# Mutating a minibinder against Mediator subunit 18

A tryptophan on a β-strand, with a histidine, a glutamate and several arginines nearby, is the most distinctive residue of this site. The target is Mediator of RNA polymerase II transcription subunit 18 from Sordariales, and the binder is a 63-residue miniprotein. All structures and binding outcomes here come from computational prediction, and none has been measured.

Target sequence: MPHEIFMTAIVPDGDATKARSVLTGVTETRERHRYTKIRYMQREDAAPKTLDKFKELGKEPRNPNAARWQELHQILLAQSYIVQERVDITPEVLSQKSGDPTAATTLAPTKQRTLRWDNFPDPKSDRIPAFLHQRRMLEIADRNVTNIMADAKFIPRSGALLESYHWWLNNIEYVLSKVHTIPVDAYSQETAIPDLDSATPLAHFWILEVRAQVDSKPELIQSGQDRLAQTQKRLLGVFEFKVFDRRAFDTRIMSRN

Starting binder sequence: MLLKIKSVEPTKDGRKAIVEDEETGEEYEISAVKNDDGYFEATSYNAPEQIHFAAEDYLDKNR

The two are predicted to dock like this:
Amino acid sequence: MPHEIFMTAIVPDGDATKARSVLTGVTETRERHRYTKIRYMQREDAAPKTLDKFKELGKEPRNPNAARWQELHQILLAQSYIVQERVDITPEVLSQKSGDPTAATTLAPTKQRTLRWDNFPDPKSDRIPAFLHQRRMLEIADRNVTNIMADAKFIPRSGALLESYHWWLNNIEYVLSKVHTIPVDAYSQETAIPDLDSATPLAHFWILEVRAQVDSKPELIQSGQDRLAQTQKRLLGVFEFKVFDRRAFDTRIMSRN
Amino acid sequence: MLLKIKSVEPTKDGRKAIVEDEETGEEYEISAVKNDDGYFEATSYNAPEQIHFAAEDYLDKNR
């Protein structure tokens, strides 16, 4: 199970184009413009046997994700979390929806989905820069994520359309993203394509996230922290990486009340 | 992750890359095709997003 080490900056809308130019220049790579539909999934409280599905998948040796499904089973036994079902939507597909609302536009059922679980971030340490956060995380890229989660009685409680620009350099990912809210009918059905004209920006800023995923060994975590700290120094004066309370990234579900 | 491209071979419509995570020894088979702008886009399933980016970046730089 990897750790994700990350740092975050706020980029006002008026600075977004400049931020993209800087990130392209710093990485010397092309930007990748993406839209991701995110369904925020929660287990139904009245279905305690739903986790048996993940245990069963974890025992299927032909499943390339068997170990990851087994890990997810153990995680969700210990604590309830919001998990994410993610699917990429091409800008062309979004444009077709906006141009003709009557078009038969649904996502292919076989299009790859990713299940993502993020742990509550690790406690702060005096030995780690205050702007760095780290958390255990799990990603399961599987064509059957939607069916598996439905069989396990997970339901979407909310959703978003994430607009993002991505860069990649030396195993560090740079993501400039903006969250758009979407209506219930766009996230309640896994094949629904959001109407971009109906999507509303959640805020008047972008989030820059600079991140690295490392195996959860102390020396690899330390190396990842050092690489991100060096990246922060390179970007000093361009982006201000904020010190957040780790509770801003809390994914845990508190039942009762 | 410490991703490296292990091999590339041509396909009917594009390229296929084998990406290795040197931290775990895991290997991923990534198929990619050129888009209208001439960049490679991954089309494979069952791989984390970072694996797709590593493959696309390598193929774009080693056309």

Each round mutates the binder and compares the result with the baseline, the best design up to that point. The first baseline is the starting design, which has no reliably predicted position on the target.

## Round 1: Ala54→Val

The Ala54→Val variant is predicted to bind the target about as well as the baseline. The valine, on the binder's helix, rests against target Trp168, but this hydrophobic contact brings no clear advantage and alanine stays.

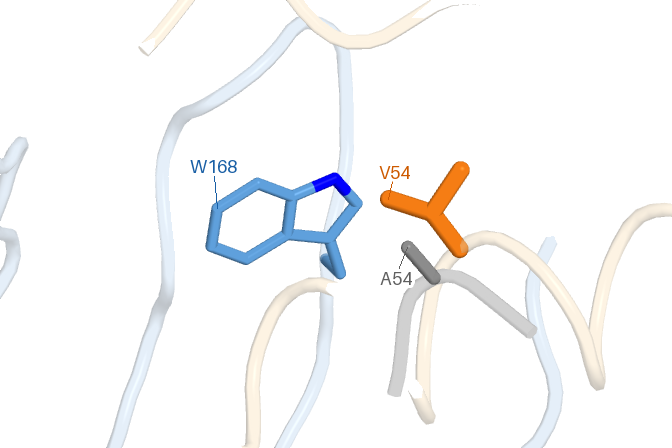
Ala54→Val beside target Trp168, with the old side chain in gray, the new one in orange and the target residue in blue. The close-ups each come from a single predicted structure, whose polar contacts are dashed; the text follows the consensus of the predictions, so the two can differ.

## Round 2: Phe40→Gly

For Phe40→Gly, the computed verdict is destabilizing for binding. Neither design has a dependable pose, so contacts cannot explain the result. Glycine generally suits β-structure poorly and may loosen the binder's fourth strand. Phenylalanine stays.

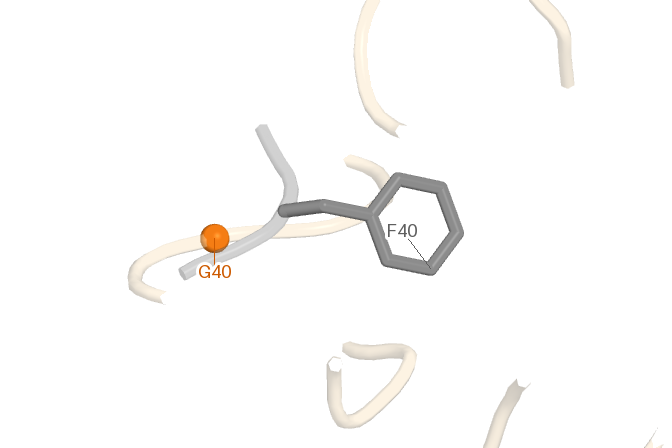
Phe40→Gly, with the old binder laid onto the new pose and no target residue near enough to draw.

## Round 3: Glu23→Phe

Introduced into the binder, Glu23→Phe gives a lower predicted affinity. An aromatic ring replaces a charged loop residue, and the binder's placement remains too uncertain to suggest a cause. The mutation is dropped.

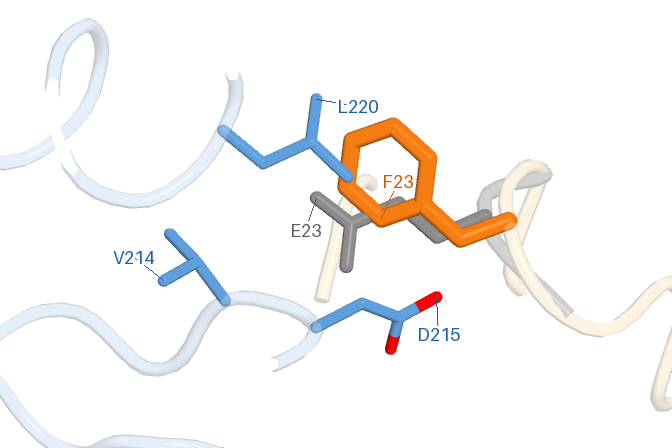
Glu23→Phe with target Val214, Asp215 and Leu220.

## Round 4: Met1→Thr + Asn46→Val

The Met1→Thr + Asn46→Val variant is expected to bind the target worse. Both loop positions receive β-branched side chains, and no clear pose emerges. The two effects cannot be separated, and neither mutation is kept.

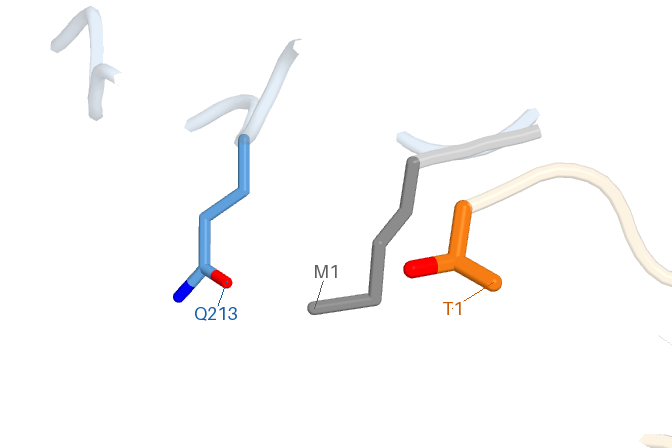
Met1→Thr with target Gln213.

## Round 5: Asp60→Asn

The change Asp60→Asn is modelled as destabilizing for binding. It removes a negative charge from the binder's helix while preserving side-chain size. There are no trustworthy contacts to compare, and aspartate stays.

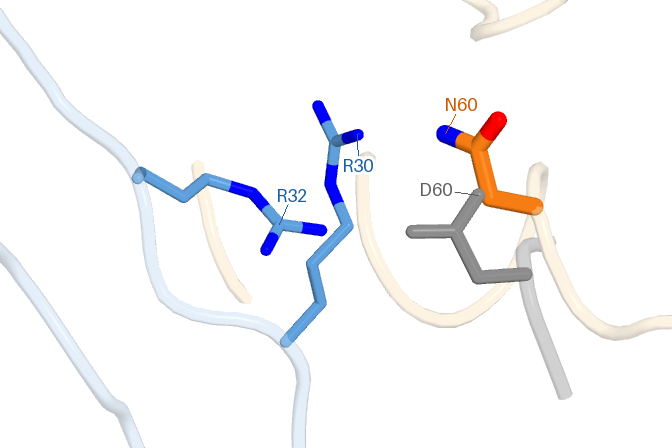
Asp60→Asn with target Arg30 and Arg32.

## Round 6: Tyr39→Glu + Glu56→Leu

Introduced together, Tyr39→Glu + Glu56→Leu compromise the predicted affinity. The binder's fourth strand trades an aromatic ring for an acid, while its helix trades an acid for a hydrophobic group. With the pose unresolved, the loss cannot be assigned to either, and both are discarded.

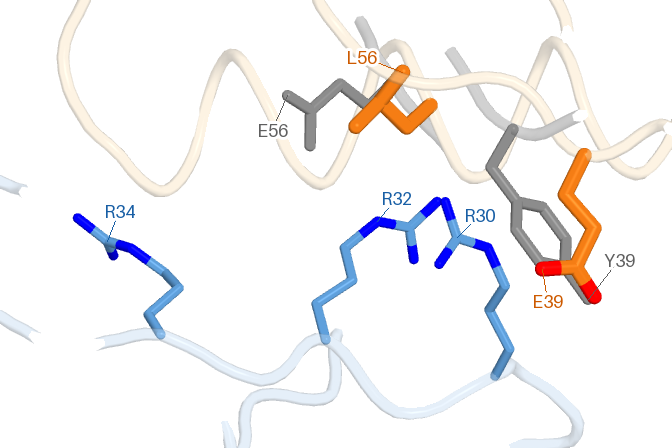
Tyr39→Glu + Glu56→Leu with target Arg30, Arg32 and Arg34.

## Round 7: Tyr45→Asp

The Tyr45→Asp variant is predicted to bind less well. A large aromatic loop residue becomes a short acid, but neither version docks reliably enough to show why this matters. The starting design remains the baseline.

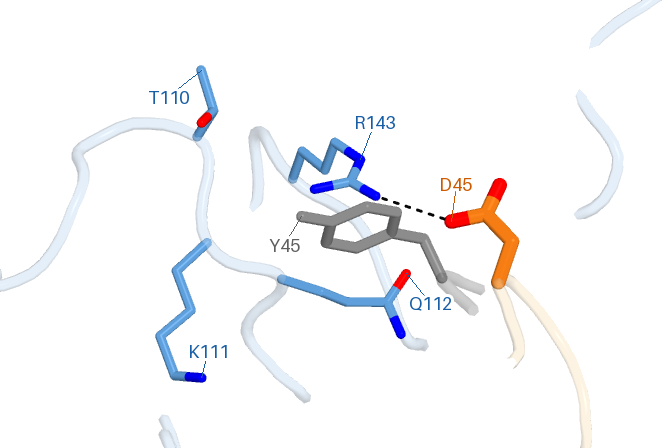
Tyr45→Asp with target Thr110, Lys111, Gln112 and Arg143.

## Round 8: Ala47→Asp

For Ala47→Asp, the computed verdict is strongly stabilizing for binding. The binder now takes a well-defined position, with Gln50, Phe53, Ala54 and Asp57 of its helix gathered around target Trp168.

The new aspartate sits in a loop and only grazes target Gln112 and Ala141, so its own contacts do not explain a gain this large. It may steady the loop leading into the helix, or its charge may suit an arginine-rich surface. Ala47→Asp enters the baseline.

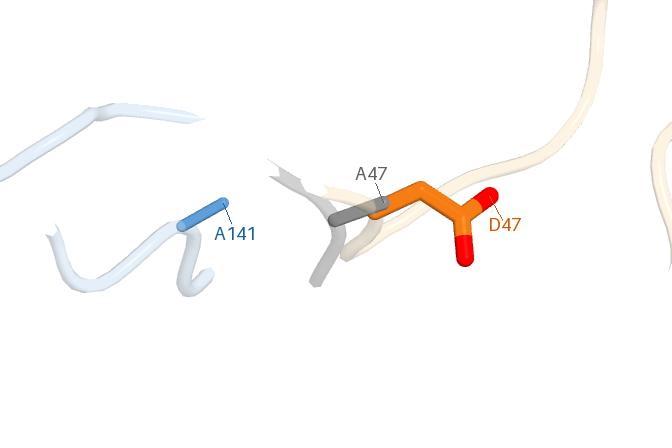
Ala47→Asp with target Ala141.

## Round 9: Phe53→His

Placed in the binder's helix, Phe53→His gives a sharply reduced predicted affinity. The phenylalanine lies against target Arg32, His166, Trp168 and Glu173, and with histidine the defined pose is lost. The smaller, more polar ring probably covers this patch less effectively. Phenylalanine stays.

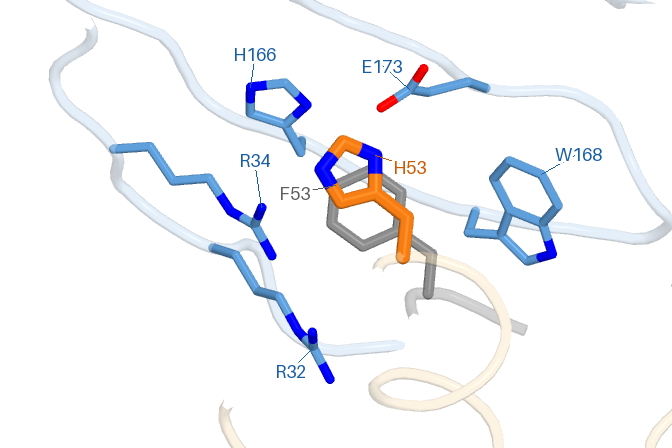
Phe53→His with target Arg32, Arg34, His166, Trp168 and Glu173.

## Round 10: Gln50→Glu

The Gln50→Glu variant is expected to bind far worse. In the baseline, this helix glutamine leans on target Trp168 and hydrogen-bonds to target Glu173, whereas the variant cannot be placed with confidence. Glutamate has nearly the same shape but lacks the amide donor, so it would likely turn a hydrogen bond into repulsion between acids. It is rejected.

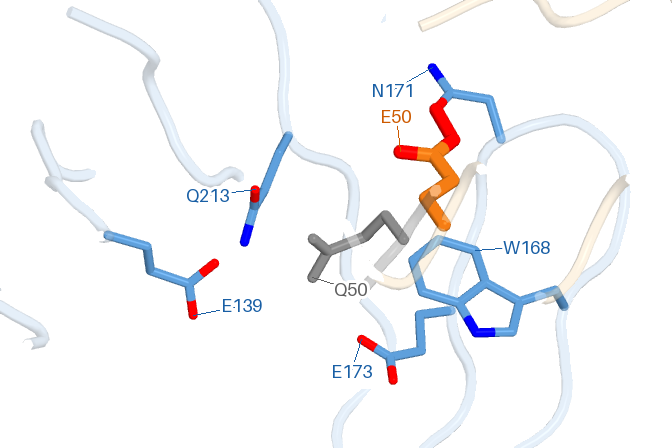
Gln50→Glu with target Glu139, Trp168, Asn171, Glu173 and Gln213.

## Round 11: Lys61→Gln

The change Lys61→Gln is modelled as neutral for binding. Near the end of the helix, the lysine only brushes target Thr27, Glu28, Thr29 and Leu169, and glutamine keeps faint contact with Glu28 and Thr29. Meanwhile, binder Asp57 gives up its packing against target Trp168 and forms a salt bridge with target Arg32. Position 61 appears peripheral, and the baseline is unchanged.

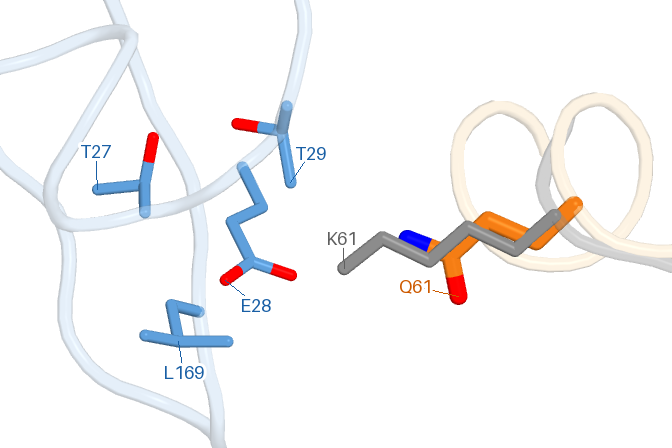
Lys61→Gln with target Thr27, Glu28, Thr29 and Leu169.

## Round 12: Asp57→Arg

Introduced into the helix, Asp57→Arg severely compromises the predicted affinity. The aspartate sits against target Trp168, while the arginine variant has no settled pose. A long, positive side chain plausibly crowds this spot and repels nearby target Arg32. The mutation is dropped.

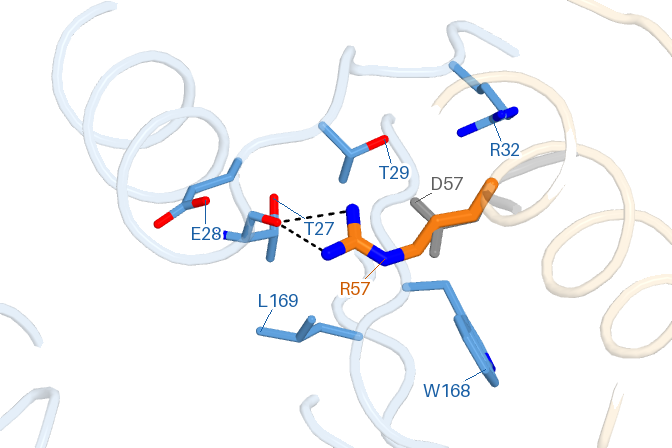
Asp57→Arg with target Thr27, Glu28, Thr29, Arg32, Trp168 and Leu169.

## Round 13: Met1→Ser

The Met1→Ser variant is predicted to bind the target worse. Either residue at the binder's N-terminus makes a backbone-to-backbone hydrogen bond with target Gln213, and the variant adds packing between binder Gln50 and that same residue. These contacts do not account for the loss. Methionine stays.

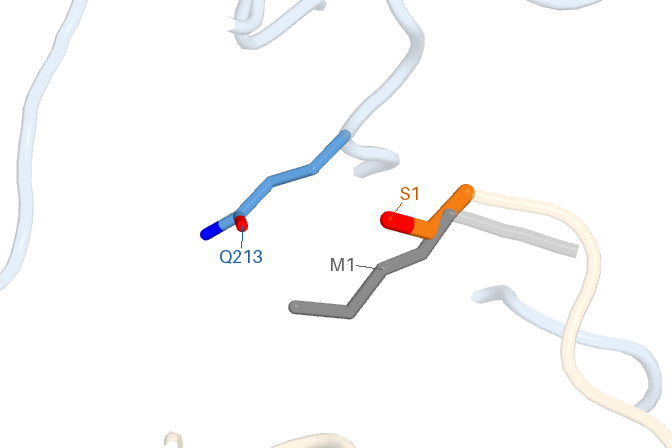
Met1→Ser with target Gln213.

## Round 14: Phe53→Glu

For Phe53→Glu, the computed verdict is destabilizing for binding. The glutamate hydrogen-bonds to target His166 and still touches target Trp168 and Glu173, but it loses the ring's contact with target Arg32 and brings a like charge close to Glu173. New contacts from binder Gln50 to target Gln213 and from binder Asp57 to target Thr29 do not make up the difference.

Since histidine also fares poorly here, the likelier common cause is the loss of a broad nonpolar ring. Phenylalanine is retained.

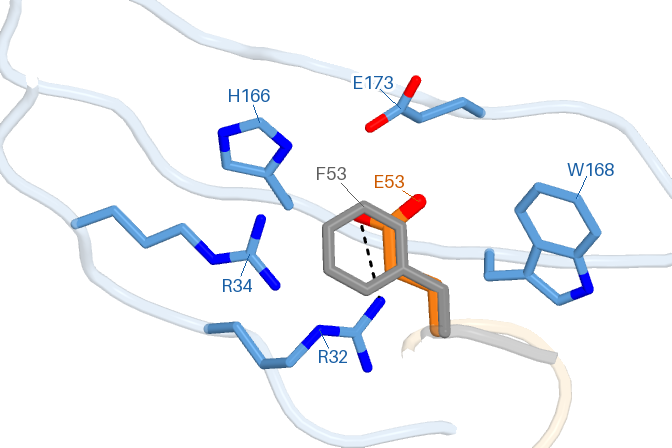
Phe53→Glu with target Arg32, Arg34, His166, Trp168 and Glu173.

## Round 15: Asn46→Asp

Introduced into the loop before the helix, Asn46→Asp lowers the expected affinity. The backbone of the asparagine hydrogen-bonds to target Gln112. Aspartate instead lies against target Asp142 and Arg143, forming a salt bridge with the arginine and a hydrogen bond to its backbone. The original loop arrangement may be worth more than the new charge pair, and asparagine stays.

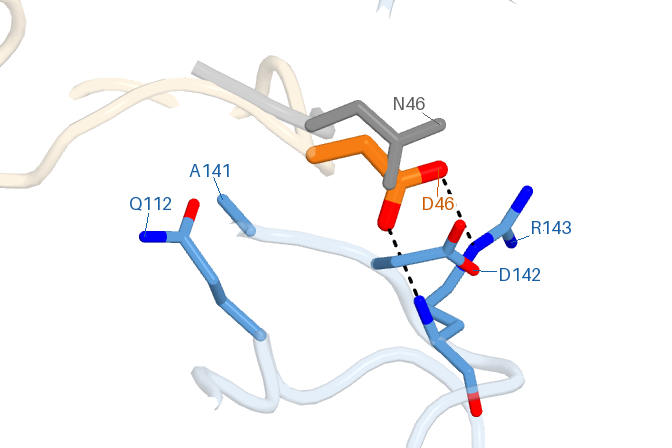
Asn46→Asp with target Gln112, Ala141, Asp142 and Arg143.

## Round 16: Ala54→Glu

The Ala54→Glu variant is predicted to bind the target better. Where alanine simply touches target Trp168, glutamate reaches from the helix to hydrogen-bond with it, presumably at the indole NH. Binder Asp57 also shifts off Trp168 to rest on target Thr29 and form a salt bridge with target Arg32.

Valine at position 54 makes little difference in round 1, though on an earlier baseline, and a similar Asp57 shift brings no net gain in round 11. The new hydrogen bond is therefore the more likely source of the benefit. Ala54→Glu joins the baseline.

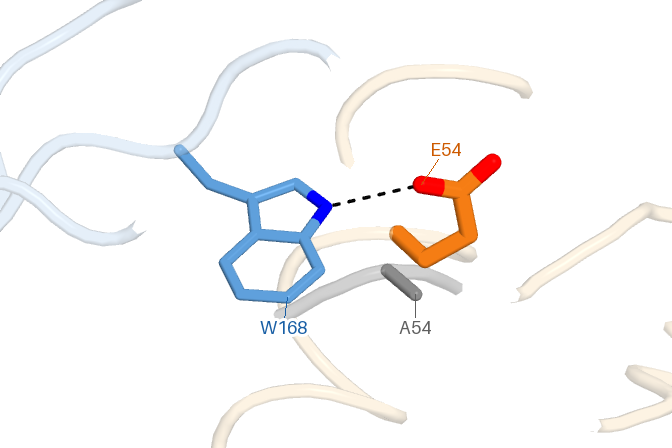
Ala54→Glu with target Trp168.

## Round 17: Glu41→Lys + Glu49→Asp

The pair Glu41→Lys + Glu49→Asp is modelled as strongly destabilizing for binding. On the binder's fourth strand, Glu41 lightly touches target Arg30, while lysine finds no lasting partner. On the helix, Asp49 preserves both the glutamate's salt bridge with target Arg34 and its closeness to the like-charged target Asp88.

Such small contact changes hardly explain the size of the drop. Charge reversal near Arg30 or the shorter reach at position 49 could contribute, but neither is tested alone. Both mutations are discarded.

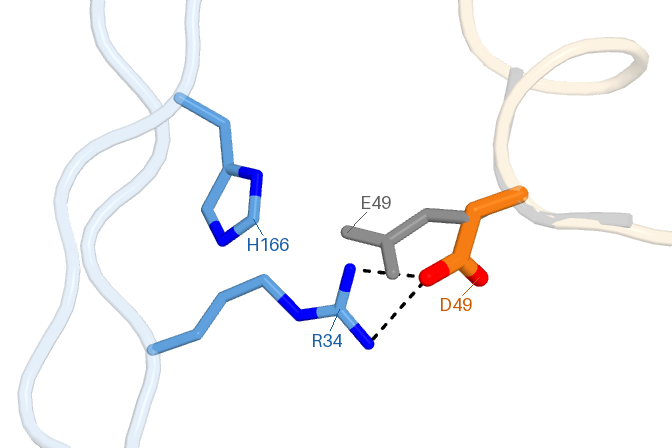
Glu49→Asp with target Arg34 and His166.

## Round 18: Phe40→Trp + Asp57→Asn

Introduced together, Phe40→Trp + Asp57→Asn give a greatly improved predicted affinity. On the fourth strand, tryptophan keeps the backbone hydrogen bond that phenylalanine makes to target Arg30. On the helix, asparagine stays against target Thr29, replaces the salt bridge to target Arg32 with a hydrogen bond, and also bonds to the backbone of target Trp168.

An amide can both donate and accept hydrogen bonds, which may suit this spot better than a carboxylate does. The larger ring at position 40 could also matter, so the credit belongs to the pair. Both are carried forward.

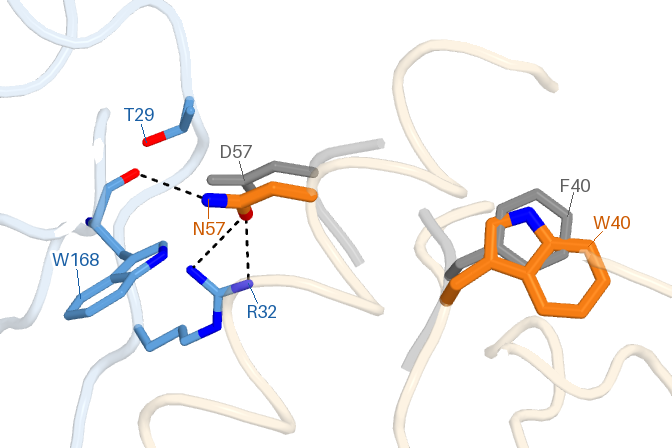
Phe40→Trp + Asp57→Asn with target Thr29, Arg32 and Trp168.

## Phe40→Trp + Ala47→Asp + Ala54→Glu + Asp57→Asn

The best design overall combines these four mutations. It has a confidently modelled interface and is predicted to bind far better than the starting design.

Final binder sequence: MLLKIKSVEPTKDGRKAIVEDEETGEEYEISAVKNDDGYWEATSYNDPEQIHFEAENYLDKNR

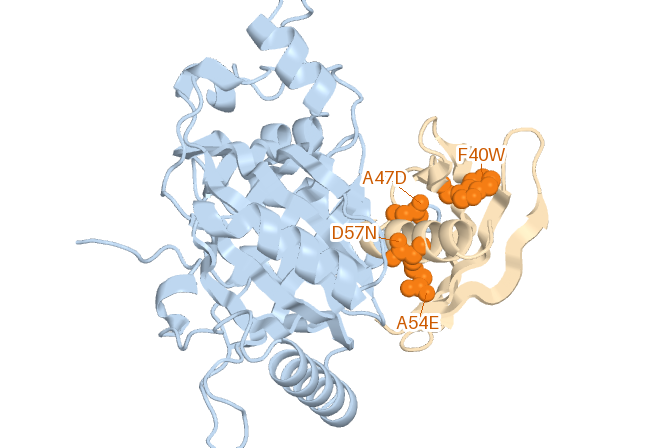
The whole final complex, with the target in pale blue, the binder in pale orange and the side chains that differ from the start as orange spheres.

## What this target wants from a binder

The predictions favor a helix that meets target Trp168 with both packing and hydrogen bonds. On this binder, that means a nonpolar aromatic ring at 53, an amide at 50 that can donate to target Glu173, and an acceptor at 54 long enough to reach the tryptophan. A short polar residue suits 57, with asparagine preferred when paired with tryptophan at 40. Aspartate at 47 is strongly favored despite making little contact.

Around this core, the modelled binder answers the target's arginines with acids: Glu49 pairs with target Arg34, Glu56 with target Arg30 and Arg32, Asp60 with target Arg30, and Glu26 with target Arg68. Binder Tyr39 and Tyr45 lie against target Arg30 and Arg143 respectively, binder Leu3 adds packing at target Trp168, and binder Glu23 meets target Val214, Asp215 and Leu220. Backbone hydrogen bonds from binder positions 1, 3, 40 and 46 complete the interface.

The predictions disfavor polar replacements at binder position 53, an acid at 46 or 50, arginine at 57, serine at 1, and Glu41→Lys combined with Glu49→Asp. They also disfavor glycine at 40, phenylalanine at 23, aspartate at 45 and asparagine at 60, although those results come from designs without a reliable pose. Negative charge appears to help only at particular positions, and is best avoided where it would displace a well-packed ring or a hydrogen-bond donor.